Interviewer: An arginine sits among the largely hydrophobic residues of this site on a bacterial ketoacyl reductase, and the binder facing it is a 70-residue miniprotein.

The target is: MSHAAKALIVITGASSGIGLATAKLLSSRGHALLLLARRVEPMNALNLPNTLCRAVDVTDIDAFSAAVKEAQQQFGPIDALVNNAA

The starting binder is: SLSSEEIARLIAYPIEKYSDRIVVIDIEPGDPLRVRIFRKSPDFDKDKDPPLLVFVLNESDQISILRRIA

Co-folded model of the target and the binder:
């Protein structure tokens, strides 16, 4: 299955700073996104197309895996992970 | 110092350049800020696998790019 525009990109720490800026830039270039942070509200407020936002602590491996699986079902296989731990 | 938007452009570059493989980008906050780019393998370990590319970003607005030597 082709996702010629772009593939799914997962961004952790996406609610502020570098993560949020990266989400906005990649979305503007047509990527599908899974945005993860402990606070979901700043990510939801962006209203980005083709984007799933989840309140997930990345140390919770089960929650992280479930969110990735859900996003892949909607948008196709993951092509990149941006691990922004701060 | 570089803005979050400028750093985002540095992060987007390898994602788009290496679109035929899974890429892991590890952002280490601090001074300097380090952004390491890896190819994801089944046994990927960021502490053992060499990065494909490293960006080192100082607060003095200098950008140092350390390319993988190996």
């Amino acid at each position: 299955m082709s996702h010629a525009a772009k593939a799914l990109i997962v961004i952790t720490g996406a609610s502020s700073g570098i993560g949020l800026a990266t989400a906005k830039l990649l979305s503007s270039r047509g990527h599908a996104l899974l945005l993860l942070a402990r606070r979901v509200e700043p990510m939801n407020a962006l209203n980005l197309p083709n984007t799933l936002c989840r309140a997930v602590d990345v140390t919770d491996i089960d929650a992280f895996s479930a969110a990735v699986k859900e996003a892949q079902q909607q948008f196709g296989p993951i092509d990149a992970l941006v691990n922004n731990a701060a | 110092s570089l803005s979050s938007e400028e750093i985002a452009r540095l992060i987007a570059y390898p994602i788009e350049k290496y679109s035929d493989r899974i890429v892991v980008i590890d952002i280490e906050p601090g001074d300097p800020l380090r952004v390491r780019i890896f190819r994801k393998s089944p046994d990927f370990d960021k502490d053992k696998d060499p990065p494909l590319l490293v960006f080192v970003l100082n607060e003095s607005d200098q950008i140092s790019i350390l390319r993988r030597i190996a």

How do they meet?

Designer: All structures and binding effects here are computed estimates that still need experimental confirmation. The binder's first helix lies against target I18, A21, T22 and L25, and reaches the target's strand residues I9, A80 and V82. Binder E16 forms a salt bridge with that arginine, R29. Alongside, the binder's first strand makes backbone hydrogen bonds with target D79, L81 and N83.

Interviewer: With I11→S, would the binder hold the target more firmly?

Designer: No, far less firmly, by prediction. Binder I11, in the first helix, rests against target V82, and the serine mutant has no reliable bound arrangement. A small polar side chain probably leaves that hydrophobic surface poorly covered.

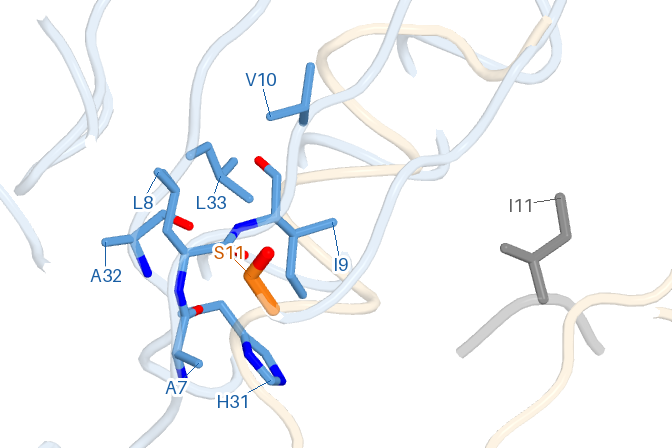
I11→S overlaid on the earlier pose, with the old side chain gray, the new one orange and target residues, including I9, V10 and H31, blue. Only one of the repeated predictions is pictured each time, with dashes for its possible hydrogen bonds; only those that persist from model to model count as bonds in the text.

Interviewer: If I15→W goes in, is the complex more or less stable?

Designer: Much less stable, in the model. Binder I15, further along that helix, fits against target I9 and A80. With tryptophan, no convincing complex emerges, which suggests its rings are too large for the space.

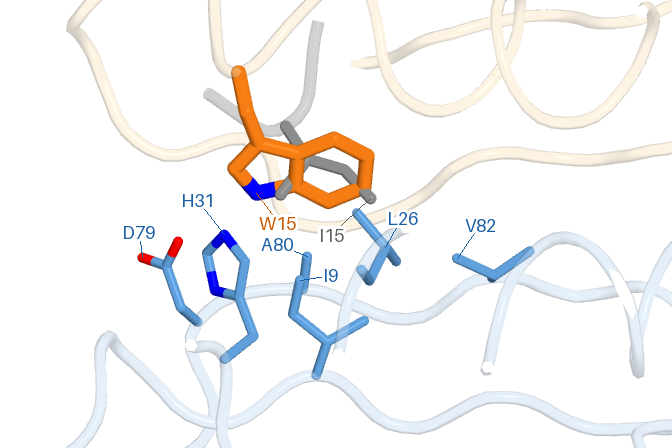
I15→W with target I9, L26, H31, D79, A80 and V82.

Interviewer: Is I25→N an upgrade?

Designer: No, a large predicted downgrade. Binder I25, in the first strand, pairs its backbone with target L81 and N83 and leans on V82. The mutant cannot be placed with confidence. Asparagine could make the same backbone bonds, so the likely loss is isoleucine's hydrophobic packing or its preference for strands.

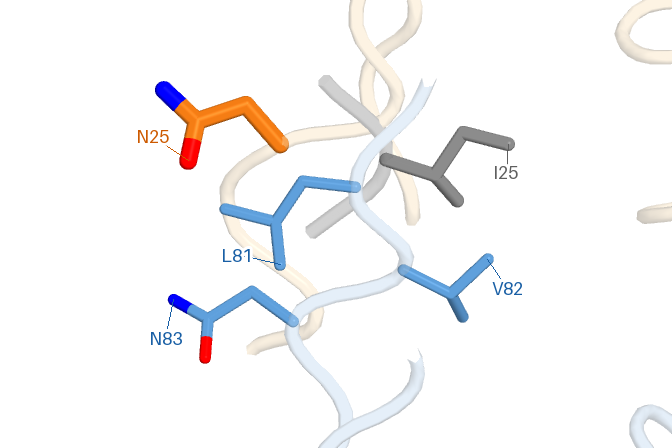
I25→N with target L81, V82 and N83.

Interviewer: How would you classify the effect of P50→I on affinity?

Designer: Enhancing, as computed, and this mutant becomes the current lead. Neither residue at this binder loop position has a lasting contact with the target. Binder V23 gains packing against target A80, so the benefit may be indirect.

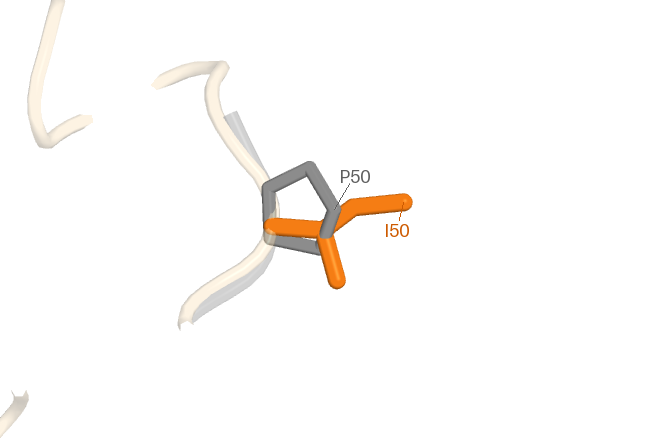
P50→I, with no target residue close enough to draw.

Interviewer: In the model, does adding S60→E tighten or loosen the complex?

Designer: It loosens it. This position in the binder's second helix stays off the target, but the interface shifts. Binder S4 and P29 pick up target I18, while binder A8, I25 and I27 lose their packing against target L25, V82 and I18, respectively. That looks like a poor exchange, though its cause is unclear.

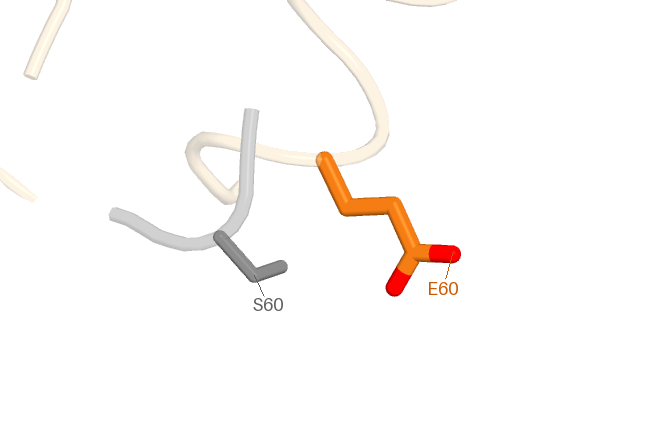
S60→E, with the old binder overlaid on the new pose and no target residue nearby.

Interviewer: Would A8→L give a firmer hold?

Designer: No, a far weaker one is predicted. Binder A8 nestles among target A21, T22 and L25, where helix meets helix. Leucine leaves the binder without a dependable placement, probably because only a small side chain lets the helices approach so closely.

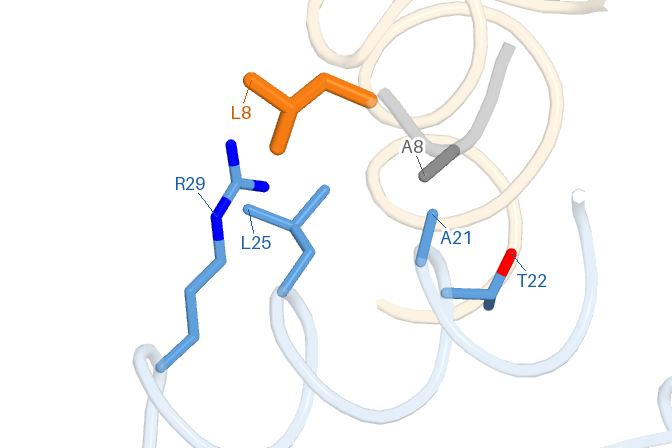
A8→L overlaid on the earlier pose, with target A21, T22, L25 and R29.

Interviewer: Is the complex more or less stable with S4→A?

Designer: About equally stable, in the prediction, so serine stays. Near the start of the binder's first helix, either residue only grazes target G17, I18 and A21. Binder I11 gains contact with target T22, without evident benefit.

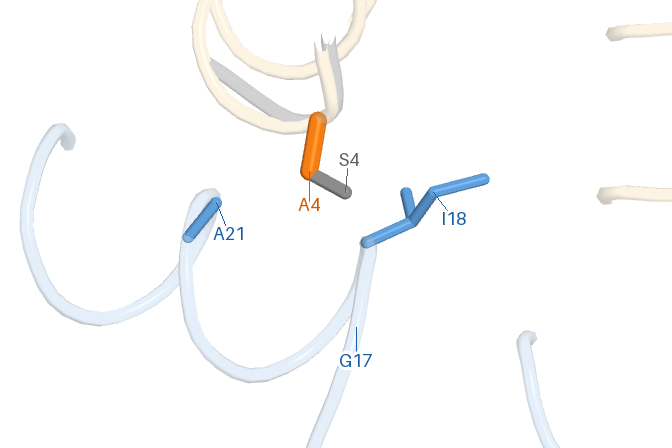
S4→A with target G17, I18 and A21.

Interviewer: Does S64→E count as an upgrade?

Designer: No, a computed downgrade. Neither serine nor glutamate at this spot in the binder's second helix engages the target consistently, so the contacts don't explain the loss.

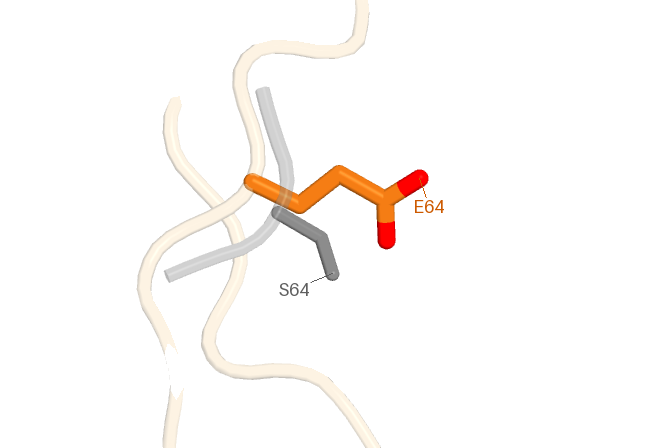
S64→E, with no target residue within drawing range.

Interviewer: Is V23→A enhancing, neutral or detrimental?

Designer: Strongly detrimental to predicted affinity. Binder V23, in the first strand, covers target A80 and pairs its backbone with D79 and L81. Alanine keeps only the L81 pairing. Binder I15 also loses target I9 and A80, and binder A8 loses target L25. New contacts from binder S4 to target G17 and I18, and a salt bridge from binder E16 to target K6, don't compensate. Valine seems to help seat both strand and helix.

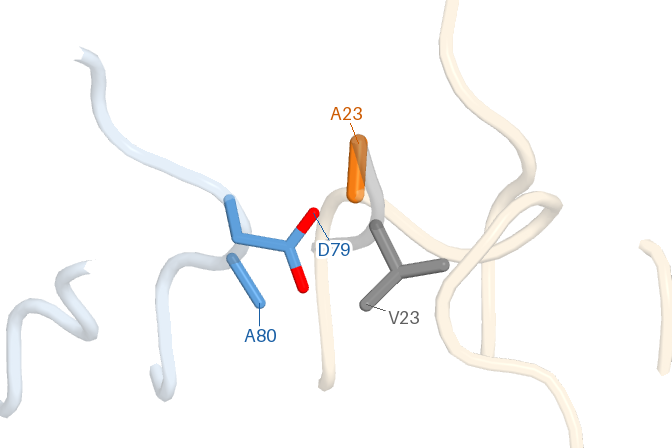
V23→A with target D79 and A80.

Interviewer: Does A12→F tighten or loosen the modelled complex?

Designer: It loosens it greatly. Binder A12, in the first helix, lightly brushes target L25, L26 and R29, and the phenylalanine mutant finds no trustworthy fit. The gap there is probably too narrow for a ring.

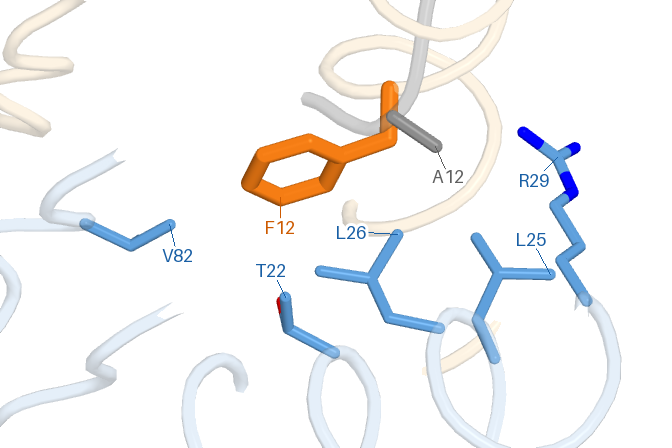
A12→F with target T22, L25, L26, R29 and V82.

Interviewer: Would the binder hold on more firmly with D26→T?

Designer: No, about as firmly as before, by prediction, and the substitution isn't kept. Binder D26, in the first strand, hydrogen-bonds to target N83, which threonine hardly reaches. That bond appears to contribute little.

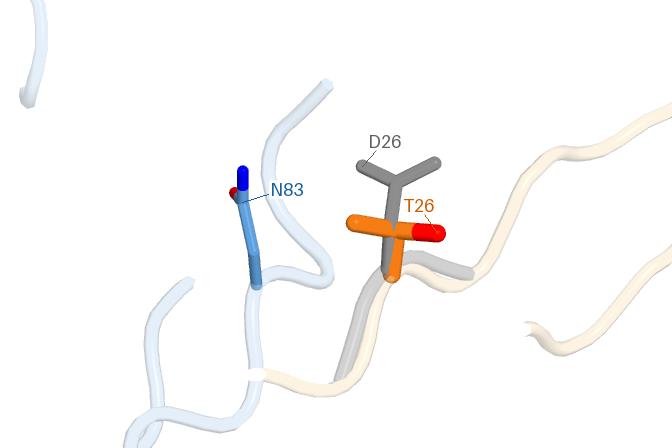
D26→T with target N83.

Interviewer: If L10→V goes in, does stability rise or fall?

Designer: Predicted stability rises, so it joins P50→I in the current lead. Neither side chain at this position in the binder's first helix stays in contact with the target. Binder I11 gains target T22, while binder I27 loses target I18. The helix may settle differently, but the contacts give no clear explanation.

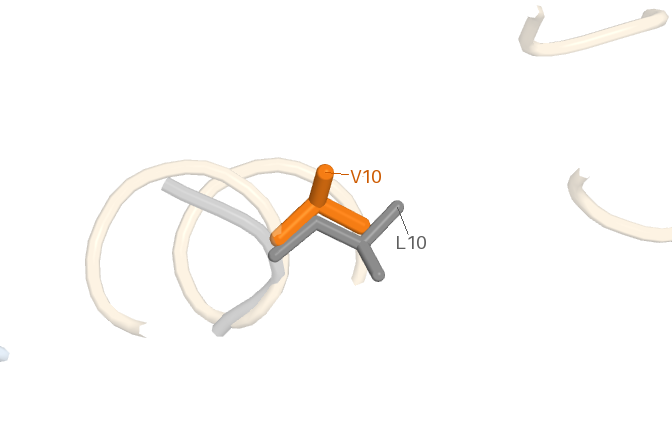
L10→V, with no target residue near enough to show.

Interviewer: Is I22→F an upgrade?

Designer: No, a downgrade in the model. In the current lead, binder I22 on the first strand only skims target I78 and D79. Phenylalanine presses against both and A80, and binder E16 gains a hydrogen bond to target H31. Those gains don't explain the result, though covering the charged D79 with a ring may be costly.

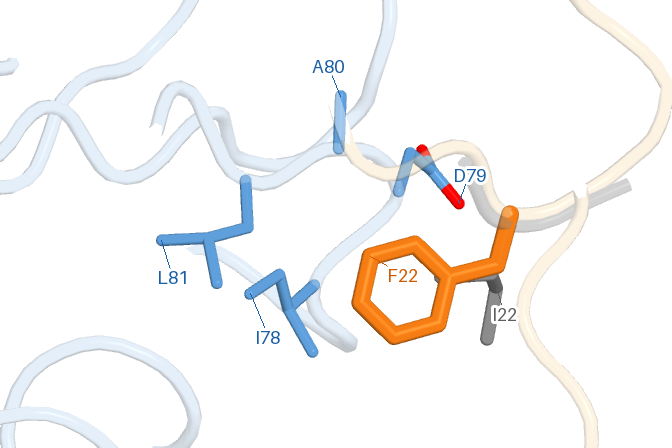
I22→F with target I78, D79, A80 and L81.

Interviewer: How do you classify I15→F?

Designer: Strongly detrimental to computed affinity. Phenylalanine on the binder's helix meets target I9, L26 and A80, just as isoleucine does in the current lead. Binder A12 gains target L25, while binder V23 loses target A80. Taken with the tryptophan mutant, this suggests the pocket accommodates bulky aromatics poorly.

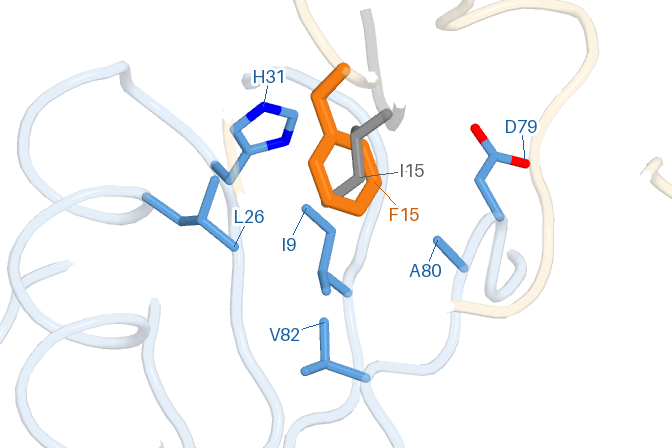
I15→F with target I9, L26, H31, D79, A80 and V82.

Interviewer: Does the modelled complex tighten or loosen with K48→E?

Designer: It loosens. This binder loop position has no persistent target contact before or after. Reversing the charge could affect the binder's fold or longer-range electrostatics, but the contacts offer no answer.

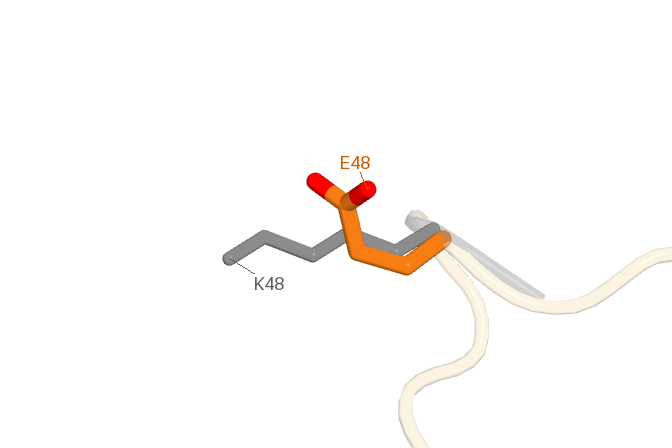
K48→E, with no target residue in range.

Interviewer: Would S19→P make the hold firmer?

Designer: No, it is expected to be far weaker. Binder S19, in the loop between the first helix and strand, has a glancing contact with target D79 that proline lacks. That seems too little to account for the drop. Proline's rigid backbone may distort the link between these binding elements.

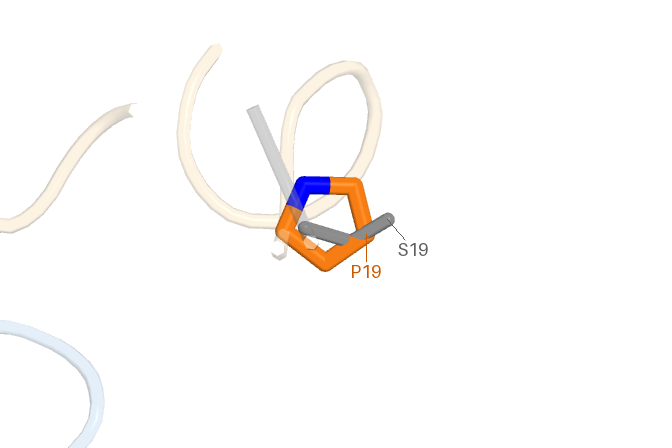
S19→P, with no target residue close enough to draw.

Interviewer: With R9→T, is the complex more or less stable?

Designer: About equally stable, as modelled, so arginine remains. Binder R9, in the first helix, lies against target L25, and threonine scarcely meets it. That contact seems dispensable.

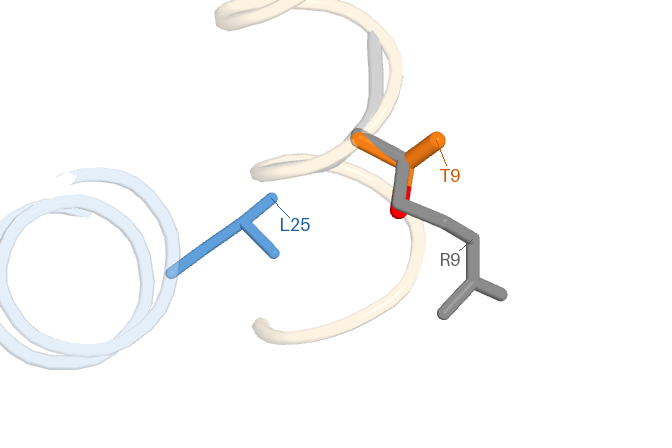
R9→T with target L25.

Interviewer: Is I27→F an upgrade?

Designer: Yes, a large predicted upgrade, and it enters the current lead. Binder I27, in the first strand, has a backbone hydrogen bond to target N83 and rests on N84. Phenylalanine loses that bond but packs against target I18, N83 and N84, plausibly because its ring spans the gap to the target's helix.

Elsewhere, binder S4 gains target I18, binder E16 hydrogen-bonds to target H31, and binder K40 forms a salt bridge with target D79. Binder I11, I15 and V23 give up packing against target T22, L26 and A80, respectively, so the benefit may involve a wider resettling.

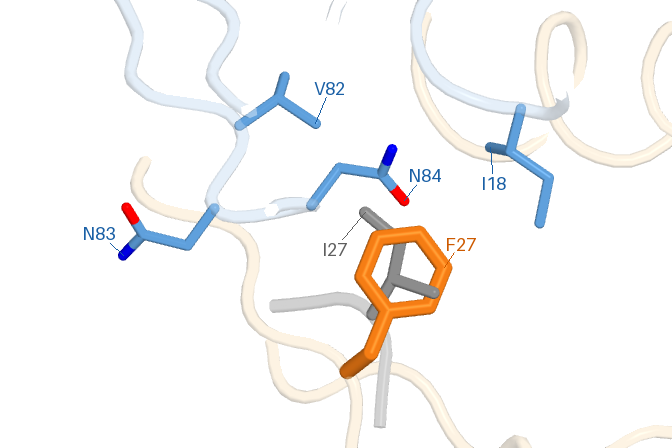
I27→F with target I18, V82, N83 and N84.

Interviewer: Which design comes out best overall?

Designer: The one carrying L10→V, I27→F and P50→I. It is predicted to bind far better than the starting binder, with a confidently modelled interface.

Its sequence is: SLSSEEIARVIAYPIEKYSDRIVVIDFEPGDPLRVRIFRKSPDFDKDKDIPLLVFVLNESDQISILRRIA

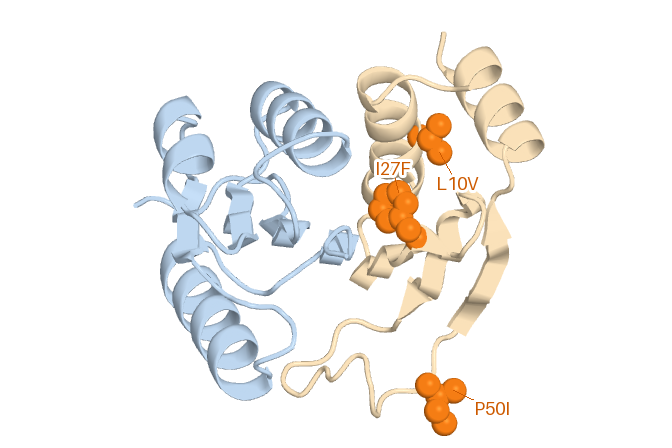
The whole final complex, with the target pale blue, the binder pale orange and the side chains changed by L10→V, I27→F and P50→I as orange spheres.

Interviewer: What does this target want from a binder?

Designer: The predictions favor a helix and a strand working together. On the binder's helix, they favor small residues at 8 and 12, facing the target's helix, and aliphatic ones at 11 and 15, against target V82, I9 and A80. Binder E16 adds polar contacts with target R29 and H31, though its contribution is untested. On the binder's strand, they favor branched hydrophobic residues at 23 and 25, pairing along target D79 to N83, and phenylalanine at 27, reaching target I18. Away from the interface, they prefer binder V10 and I50.

Binder positions 4, 9 and 26 tolerate the substitutions tried. The predictions argue against bulk at binder positions 8 and 12, aromatics at 15 and 22, the small or polar replacements tried at 11, 23 and 25, proline at 19, and glutamate at 48, 60 or 64.